Engineer: The target is a carrier domain-containing protein from Chloroflexota: METITKNVQNLIAEALQVTIDEIPPNLAFGGIKQWDSMGHMGILLLLEERFGVPIDADVIATLTSIPAICTYLAEQEPVFSEKTGS

The starting nanobody is: EVQLVESGGGLVRAGGSLRLSCAASLRTSTLDSYNFGWFRQDPGKEREFVAAINGLTGSTSYPDSVKGRFTISKDNARNAVYLQMNNLKPEDTAVYYCAVLRVARVGLSDVEYWGQGTQVTVSS

Co-folded model of the target and the binder:
């Protein structure tokens, strides 16, 4: 869990184009000016593109803080899959 | 702009071990915001998935052909991804590639960046 938190802090700093110093482990939507509606969608798009997190109304409304994102990720199975032959 | 350089390949007897290294050139990101994988390829064939690690969660995945013998890991201090290969068999002979992966929602991972490859040869 702590390892996931640090990793998510790094991802959010990348998505919002800020330094890690501005991303405390409990940061939430609106906690810095860059994490506004557009920044929120930027975070979610990066999670979807790289890690397969679906963007739907529930995710938009609930993954609004680093702890919430970390809890969500900890409950997911690995998304790496292999095709079997057809 | 991620660059991947594999090393550690070589000739080894069946039953032996090798550890492959993949040095990642990252300017503003850490290994933690990417997924990494290892693939291998025989001449004239498509690349075969060998191992993956999710940089955010630490979760790993392997096909049955290598499960229990190969282990993927990462080292943030060295910006390196590793493949530990134990109990090697002649059929493991291939060029091994490091890769950065995107994880598609409920689907296949796509490779975003490839390394140059390192040869592994397992003699009987």
């Amino acid at each position: 869990m702590e390892t996931i938190t640090k990793n998510v802090q790094n991802l959010i700093a990348e998505a919002l184009q800020v330094t890690i110093d501005e991303i405390p482990p409990n940061l939430a939507f609106g906690g810095i000016k860059q994490w506004d509606s557009m920044g929120h969608m930027g975070i979610l798009l990066l999670l979807e593109e790289r890690f397969g997190v679906p963007i739907d109304a529930d995710v938009i409304a609930t993954l609004t803080s680093i702890p919430a994102i970390c809890t969500y990720l900890a409950e997911q199975e690995p998304v790496f899959s292999e095709k079997t032959g057809s | 702009e991620v660059q991947l350089v594999e090393s550690g390949g070589g000739l080894v007897r069946a039953g032996g071990s090798l550890r492959l290294s993949c040095a990642a050139s990252l300017r503003t990101s850490t290994l933690d915001s990417y997924n990494f994988g290892w693939f291998r390829q025989d001449p004239g064939k498509e690349r075969e998935f060998v191992a993956a690690i999710n940089g955010l969660t630490g979760s790993t995945s392997y096909p049955d052909s290598v499960k229990g013998r190969f282990t993927i890991s990462k080292d943030n201090a060295r910006n390196a991804v590793y493949l530990q290969m134990n109990n090697l068999k002649p059929e493991d002979t291939a060029v091994y590639y490091c890769a950065v992966l995107r994880v598609a929602r409920v689907g296949l991972s796509d490779v975003e960046y490839w390394g140059q490859g390192t040869q592994v040869t397992v003699s009987s």

Analyst: Every structure and binding effect here is computed, not measured.

Engineer: With residues numbered sequentially along each chain, the first trial is S33E/S59K/R102N. How does it fare?

Analyst: It comes out behind in the prediction, so the starting design remains the parent sequence. The binder gains a negative charge in CDR1 and a positive one in CDR2, and loses a positive one in CDR3. Neither version has a reliable placement on the target, so contacts cannot explain the drop.

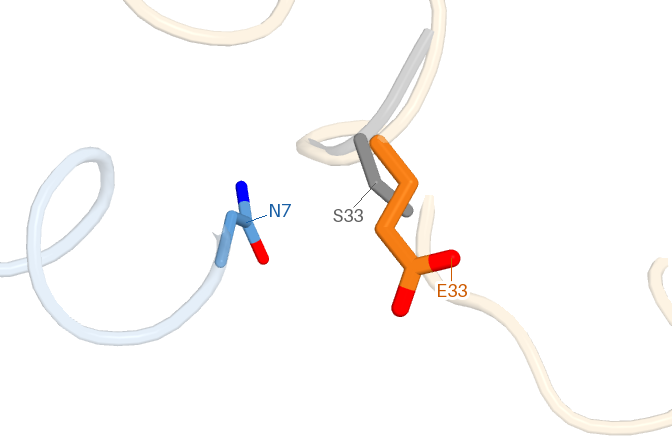
S33E near target Asn7, with the old binder laid onto the new pose, the old side chain gray, the new one orange and the target blue. In every panel, a dashed line is a polar contact in that particular model; the text counts only contacts that most of the models share.

Engineer: What about R105F in CDR3?

Analyst: Predicted binding is weaker, and the edit is dropped. A flexible, charged side chain becomes an aromatic ring, which generally needs a nonpolar surface to rest against. The binding geometry is too uncertain to show whether it finds one.

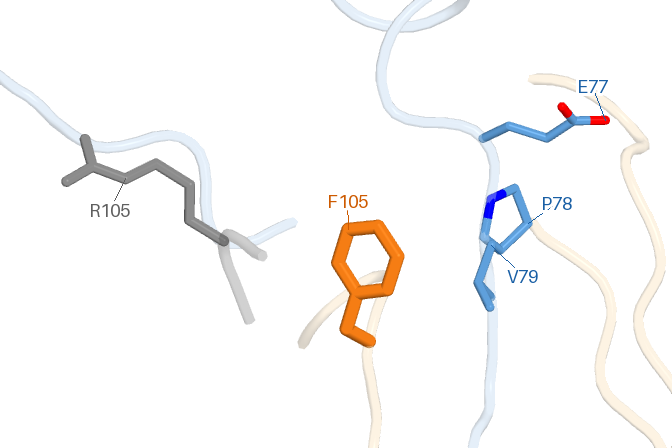
R105F with target Glu77, Pro78 and Val79, the old binder laid onto the new pose.

Engineer: And S59I in CDR2?

Analyst: Computed binding goes down, so the binder keeps Ser59. Isoleucine replaces a small hydrogen-bonding group with branched hydrocarbon, but neither residue can be assigned a partner on the target.

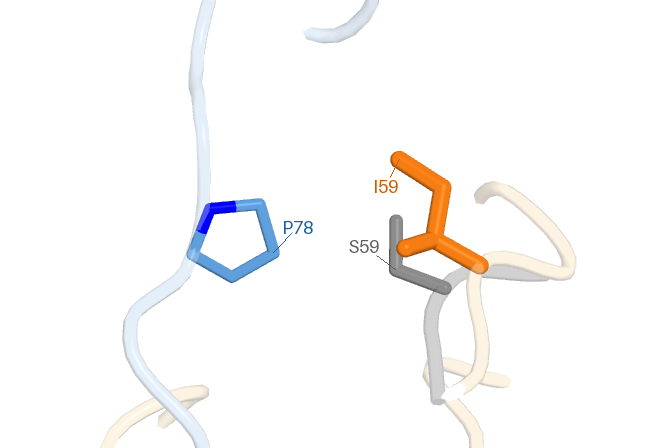
S59I beside target Pro78.

Engineer: What does I53S/L56Q/V103A do?

Analyst: It gives a poorer predicted binder and is set aside. Two hydrophobic CDR2 residues turn polar, and one in CDR3 shrinks. Losing nonpolar surface could matter, though there is no dependable model of the complex to support that or to separate the edits.

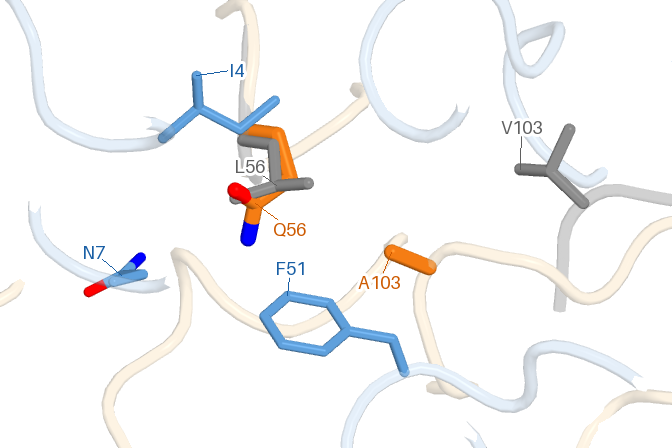
L56Q and V103A with target Ile4, Asn7 and Phe51, the old binder laid onto the new pose.

Engineer: How does S29R/S59W/G107Q compare?

Analyst: Predicted affinity is lower, and the parent sequence stays. Each of the binder's CDR loops trades a small residue for a much larger one, and CDR3 loses some backbone freedom with its glycine. How the nanobody docks remains unclear, and so does the cause.

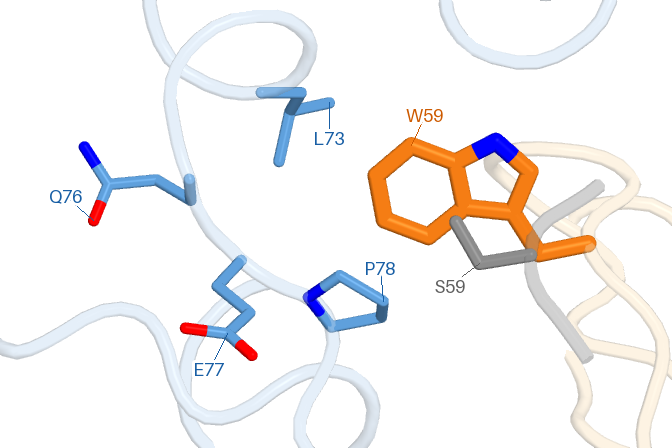
S59W with target Leu73, Gln76, Glu77 and Pro78.

Engineer: What happens with Y34E/V103I/L108A?

Analyst: This trial falls behind in the prediction and is discarded. CDR1 exchanges an aromatic ring for an acid, while one CDR3 hydrophobe grows and another shrinks. No trustworthy contacts show which change matters.

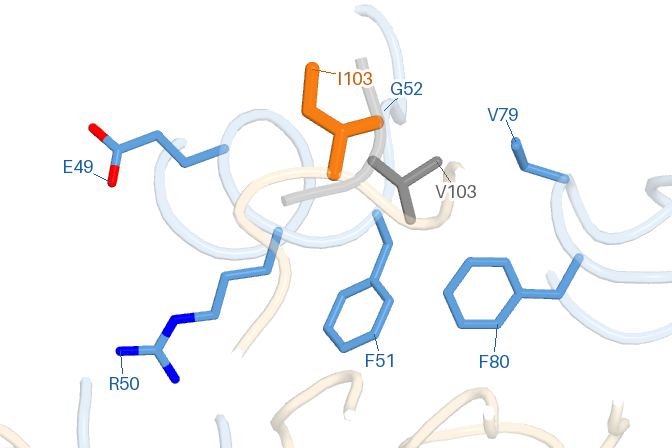
V103I amid target Glu49 to Gly52, Val79 and Phe80.

Engineer: And with Y34F/R105Q/L108Y?

Analyst: Predicted binding is about the same, so the parent sequence is retained. The binder keeps the ring at 34 without its hydroxyl, loses a charge at 105 and gains a ring at 108. Its placement is still unresolved, and the edits could be individually neutral or offset one another.

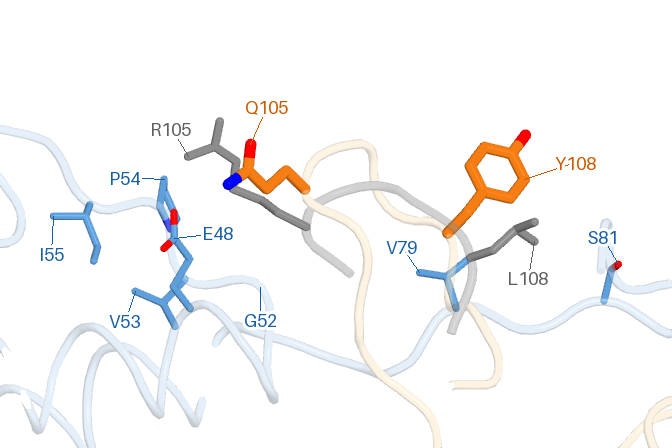
R105Q and L108Y with target Glu48, Gly52 to Ile55, Val79 and Ser81.

Engineer: What is the effect of R102S?

Analyst: Computed binding drops, and the binder keeps Arg102. This isolates a CDR3 position also changed in the first trial. Both results fit a preference for arginine's length or charge, but no specific interaction can be identified.

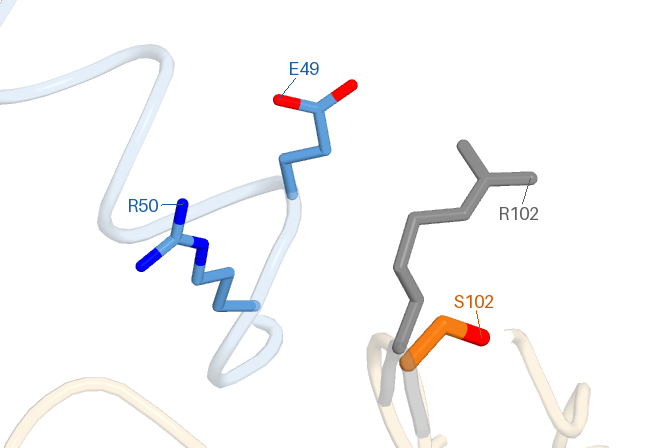
R102S near target Glu49 and Arg50.

Engineer: How about S33Y in CDR1?

Analyst: It comes out roughly level in the prediction and is not adopted. Whereas the parent sequence has no settled placement, the binder's Tyr33 rests against target Arg50 and Phe51. An aromatic ring suits both arginine's flat charged group and another ring, yet plausible contacts bring no evident gain here.

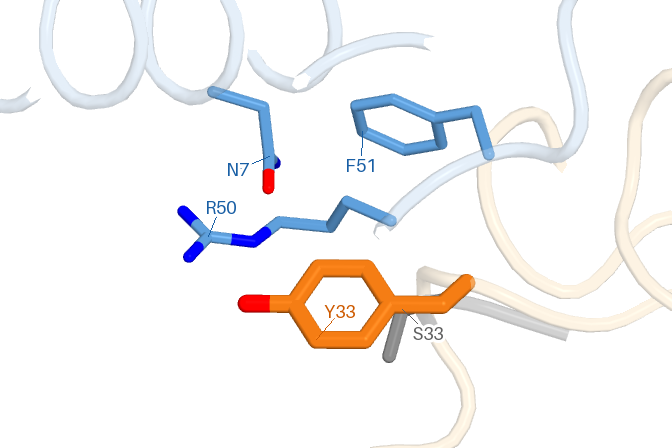
S33Y with target Asn7, Arg50 and Phe51, the old binder laid onto the new pose.

Engineer: Where does T30M/L56Y/S109W land?

Analyst: Behind the parent sequence in the prediction, so none of it carries forward. Every CDR gains a larger side chain with a substantial nonpolar surface. That bulk produces no convincing docking arrangement, leaving the loss unexplained.

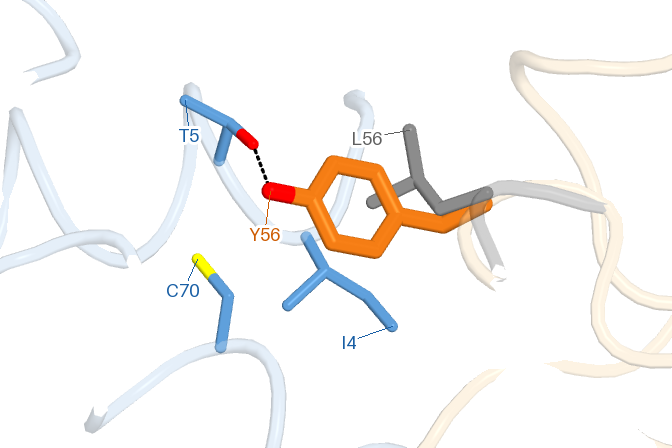
L56Y with target Ile4, Thr5 and Cys70, the old binder laid onto the new pose.

Engineer: What does S109A change?

Analyst: Predicted affinity is lower, and the binder keeps its serine. The edit removes only a hydroxyl from CDR3. Without a credible complex, it is unclear whether that group matters to the target or to the loop itself.

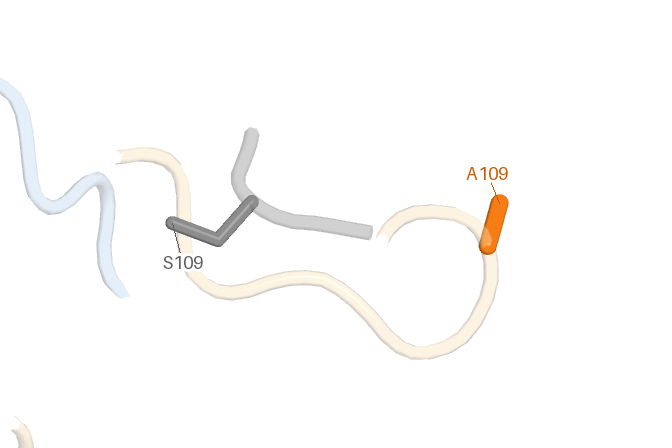
S109A with the old binder laid onto the new pose and no target residue close enough to draw.

Engineer: And S33D?

Analyst: It is a poorer predicted binder and is not kept. Both trials placing an acid at binder position 33 lose ground, this one with no accompanying edits. That suggests negative charge is unwelcome in this part of CDR1, although the contacts remain uncertain.

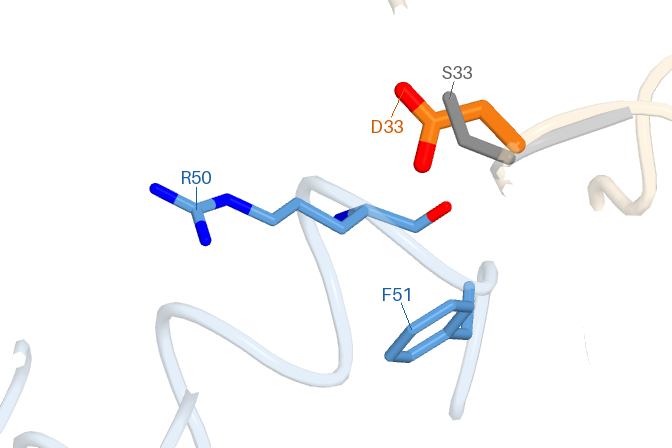
S33D near target Arg50 and Phe51, the old binder laid onto the new pose.

Engineer: How does D32S fare?

Analyst: Predicted binding is far stronger, and this becomes the parent sequence. With Asp32 the binder has no reliable placement; its Ser32 now hydrogen-bonds to Asn7 and Asn10 on a target helix and nestles against Asn7. A small hydroxyl suits those neutral amides. Target Glu14 lies on the same helix, so removing the acid may also relieve repulsion.

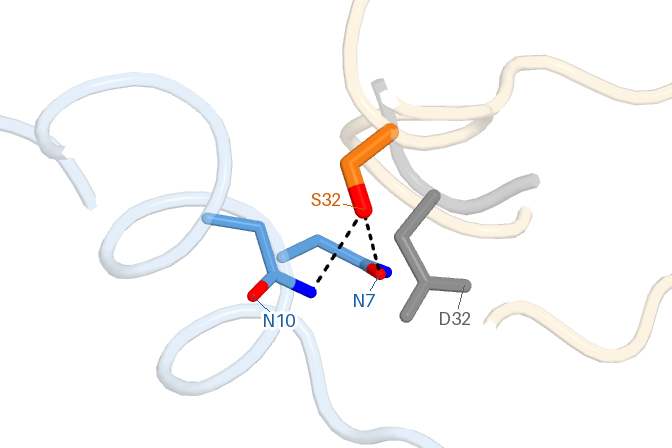
D32S with target Asn7 and Asn10.

Engineer: From that parent sequence, what does I53P do?

Analyst: Computed binding goes down sharply, so the edit is rejected. The binder's Ile53, in CDR2, only grazes target Phe80, yet with proline the whole docking arrangement becomes uncertain. That light contact hardly explains the loss. Proline restricts the backbone and removes its amide hydrogen, so it may distort the loop.

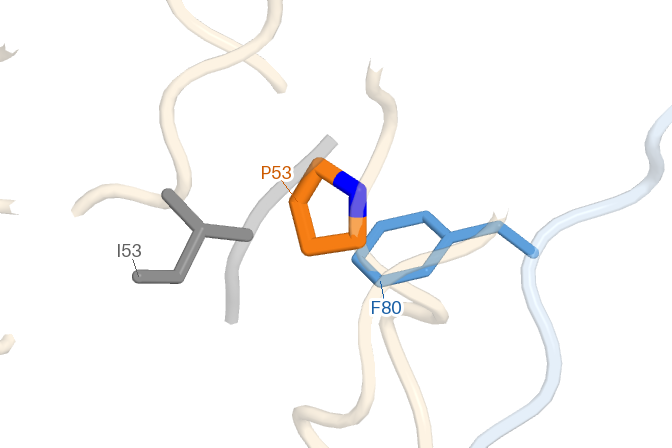
I53P near target Phe80, the variant laid onto the earlier design's pose.

Engineer: What about T30E/S59E/A104V?

Analyst: Predicted affinity is much lower, and the parent sequence stands. The binder's Thr30 lies against target Asn10 and Glu14, and its backbone hydrogen-bonds to Glu14; Glu30 holds no steady contact, possibly because the acids repel. Binder Glu59 keeps serine's contact with target Pro78 and adds a hydrogen bond to the Val79 backbone. Binder Val104 extends alanine's packing on target Phe80 to Phe51 and Val79. Elsewhere, the salt bridge from binder Glu112 to target Arg50 disappears. The added contacts apparently fail to compensate, but no single edit can be blamed.

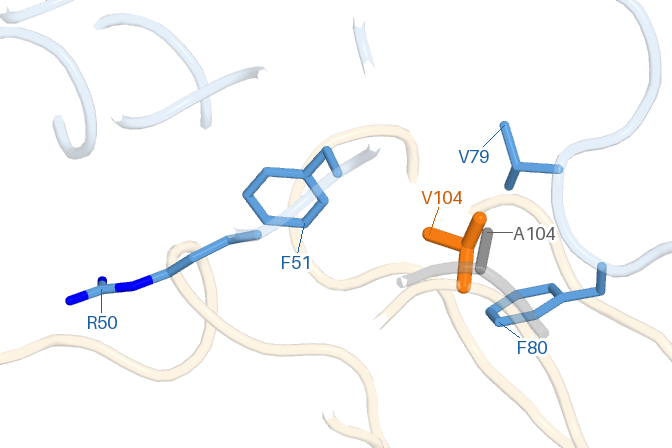
A104V with target Arg50, Phe51, Val79 and Phe80.

Engineer: How does A52P/L56Y/E112S compare?

Analyst: It comes out far behind in the prediction and is dropped. In the parent sequence, Ala52 touches target Phe80 and Glu112 pairs with target Arg50. Binder Leu56 sits among target Asn7, Val8, Leu11, Phe51 and Leu73, with a backbone hydrogen bond to Asn7. The variant has no dependable placement. Tyrosine may crowd that largely hydrophobic site, proline may bend CDR2, and serine cannot form the salt bridge, but their effects are not separated.

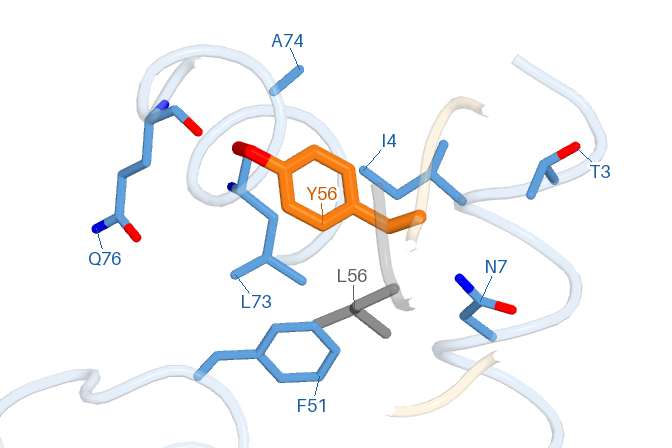
L56Y with nearby target residues including Asn7, Phe51 and Leu73.

Engineer: What happens with S59R/V103P/S109G?

Analyst: Computed binding goes up, and all three edits join the parent sequence. Binder position 59 exchanges packing against target Pro78 for a hydrogen bond to the Leu73 backbone, which suits arginine's long reach. Binder Val103 only brushes target Glu49 and Arg50, whereas Pro103 lies against Arg50, Phe51 and Gly52 and may steady CDR3. Neither serine nor glycine at 109 makes a lasting target contact.

Elsewhere, binder Ser33 gains a backbone hydrogen bond to target Arg50, while binder Thr57 loses contact with target Leu73 and binder Glu112 loses its salt bridge. That bridge therefore seems dispensable here. The gain belongs to the edits as a group.

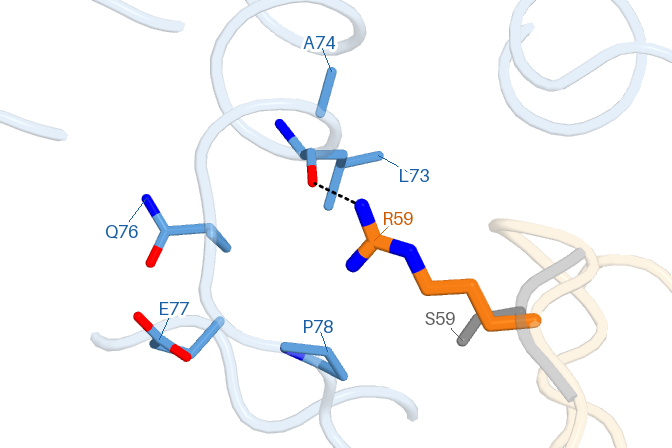
S59R with target Leu73, Ala74 and Gln76 to Pro78.

Engineer: And S33A/N35L/R105K?

Analyst: Predicted binding is far weaker, so the parent sequence is unchanged. The binder's Ser33 hydrogen-bonds to target Glu14 and, through its backbone, to Arg50. Binder Asn35 hydrogen-bonds to the target Arg50 backbone and sits against Phe51 and Phe80. Alanine and leucine cannot make side-chain hydrogen bonds, which may be why the variant no longer docks convincingly. Binder Arg105 only skims target Val79 and lysine keeps its charge, making the CDR1 edits likelier causes, though neither is isolated.

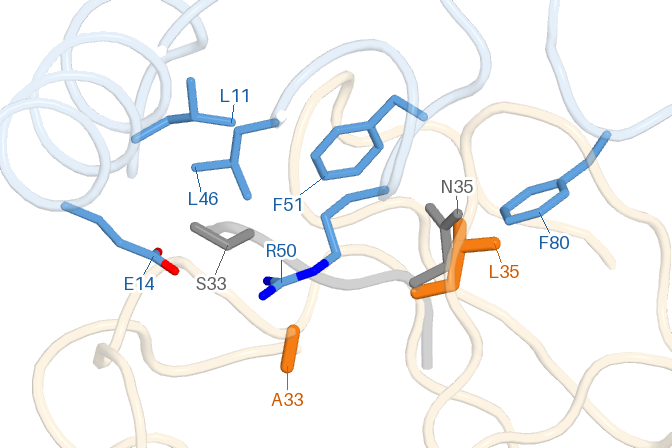
S33A and N35L with target residues including Glu14, Arg50, Phe51 and Phe80, the variant laid onto the earlier design's pose.

Engineer: Which design is best overall?

Analyst: The one carrying D32S/S59R/V103P/S109G, a far better predicted binder than the start, with a confidently modelled interface: EVQLVESGGGLVRAGGSLRLSCAASLRTSTLSSYNFGWFRQDPGKEREFVAAINGLTGRTSYPDSVKGRFTISKDNARNAVYLQMNNLKPEDTAVYYCAVLRPARVGLGDVEYWGQGTQVTVSS

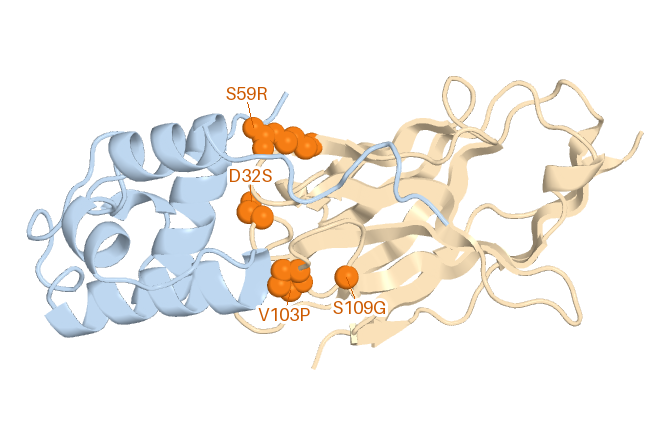
The final complex, with the target pale blue, the binder pale orange and side chains that differ from the start as orange spheres.

Engineer: What does this target want from a binder?

Analyst: The predictions favor small, neutral hydrogen-bonding residues in CDR1: Ser32 facing target Asn7 and Asn10, and Ser29 and Ser33 facing target Glu14. D32S is the only gain traced to a single edit.

Around target Arg50, Phe51 and Phe80, they favor packing combined with hydrogen bonds, supplied by binder Tyr34 and Asn35, with further packing from Ala52, Asn54, Ser61 and Pro103. The binder's aliphatic Leu56 fills the neighboring hydrophobic site, and its Arg59 reaches the target backbone. The framework also contributes in the model: Lys67 and Lys74 form salt bridges with target Glu82 and Glu2 respectively, and Asn76 hydrogen-bonds to target Glu2 and Asn7.

The predictions disfavor acids at binder positions 32 and 33, and perhaps 30, along with proline at 53. In the starting design, they also disfavor replacing Arg102. Less certainly, since the evidence comes from combined edits, they favor keeping leucine at 56 over glutamine or tyrosine, and preserving the polar side chains at 33 and 35.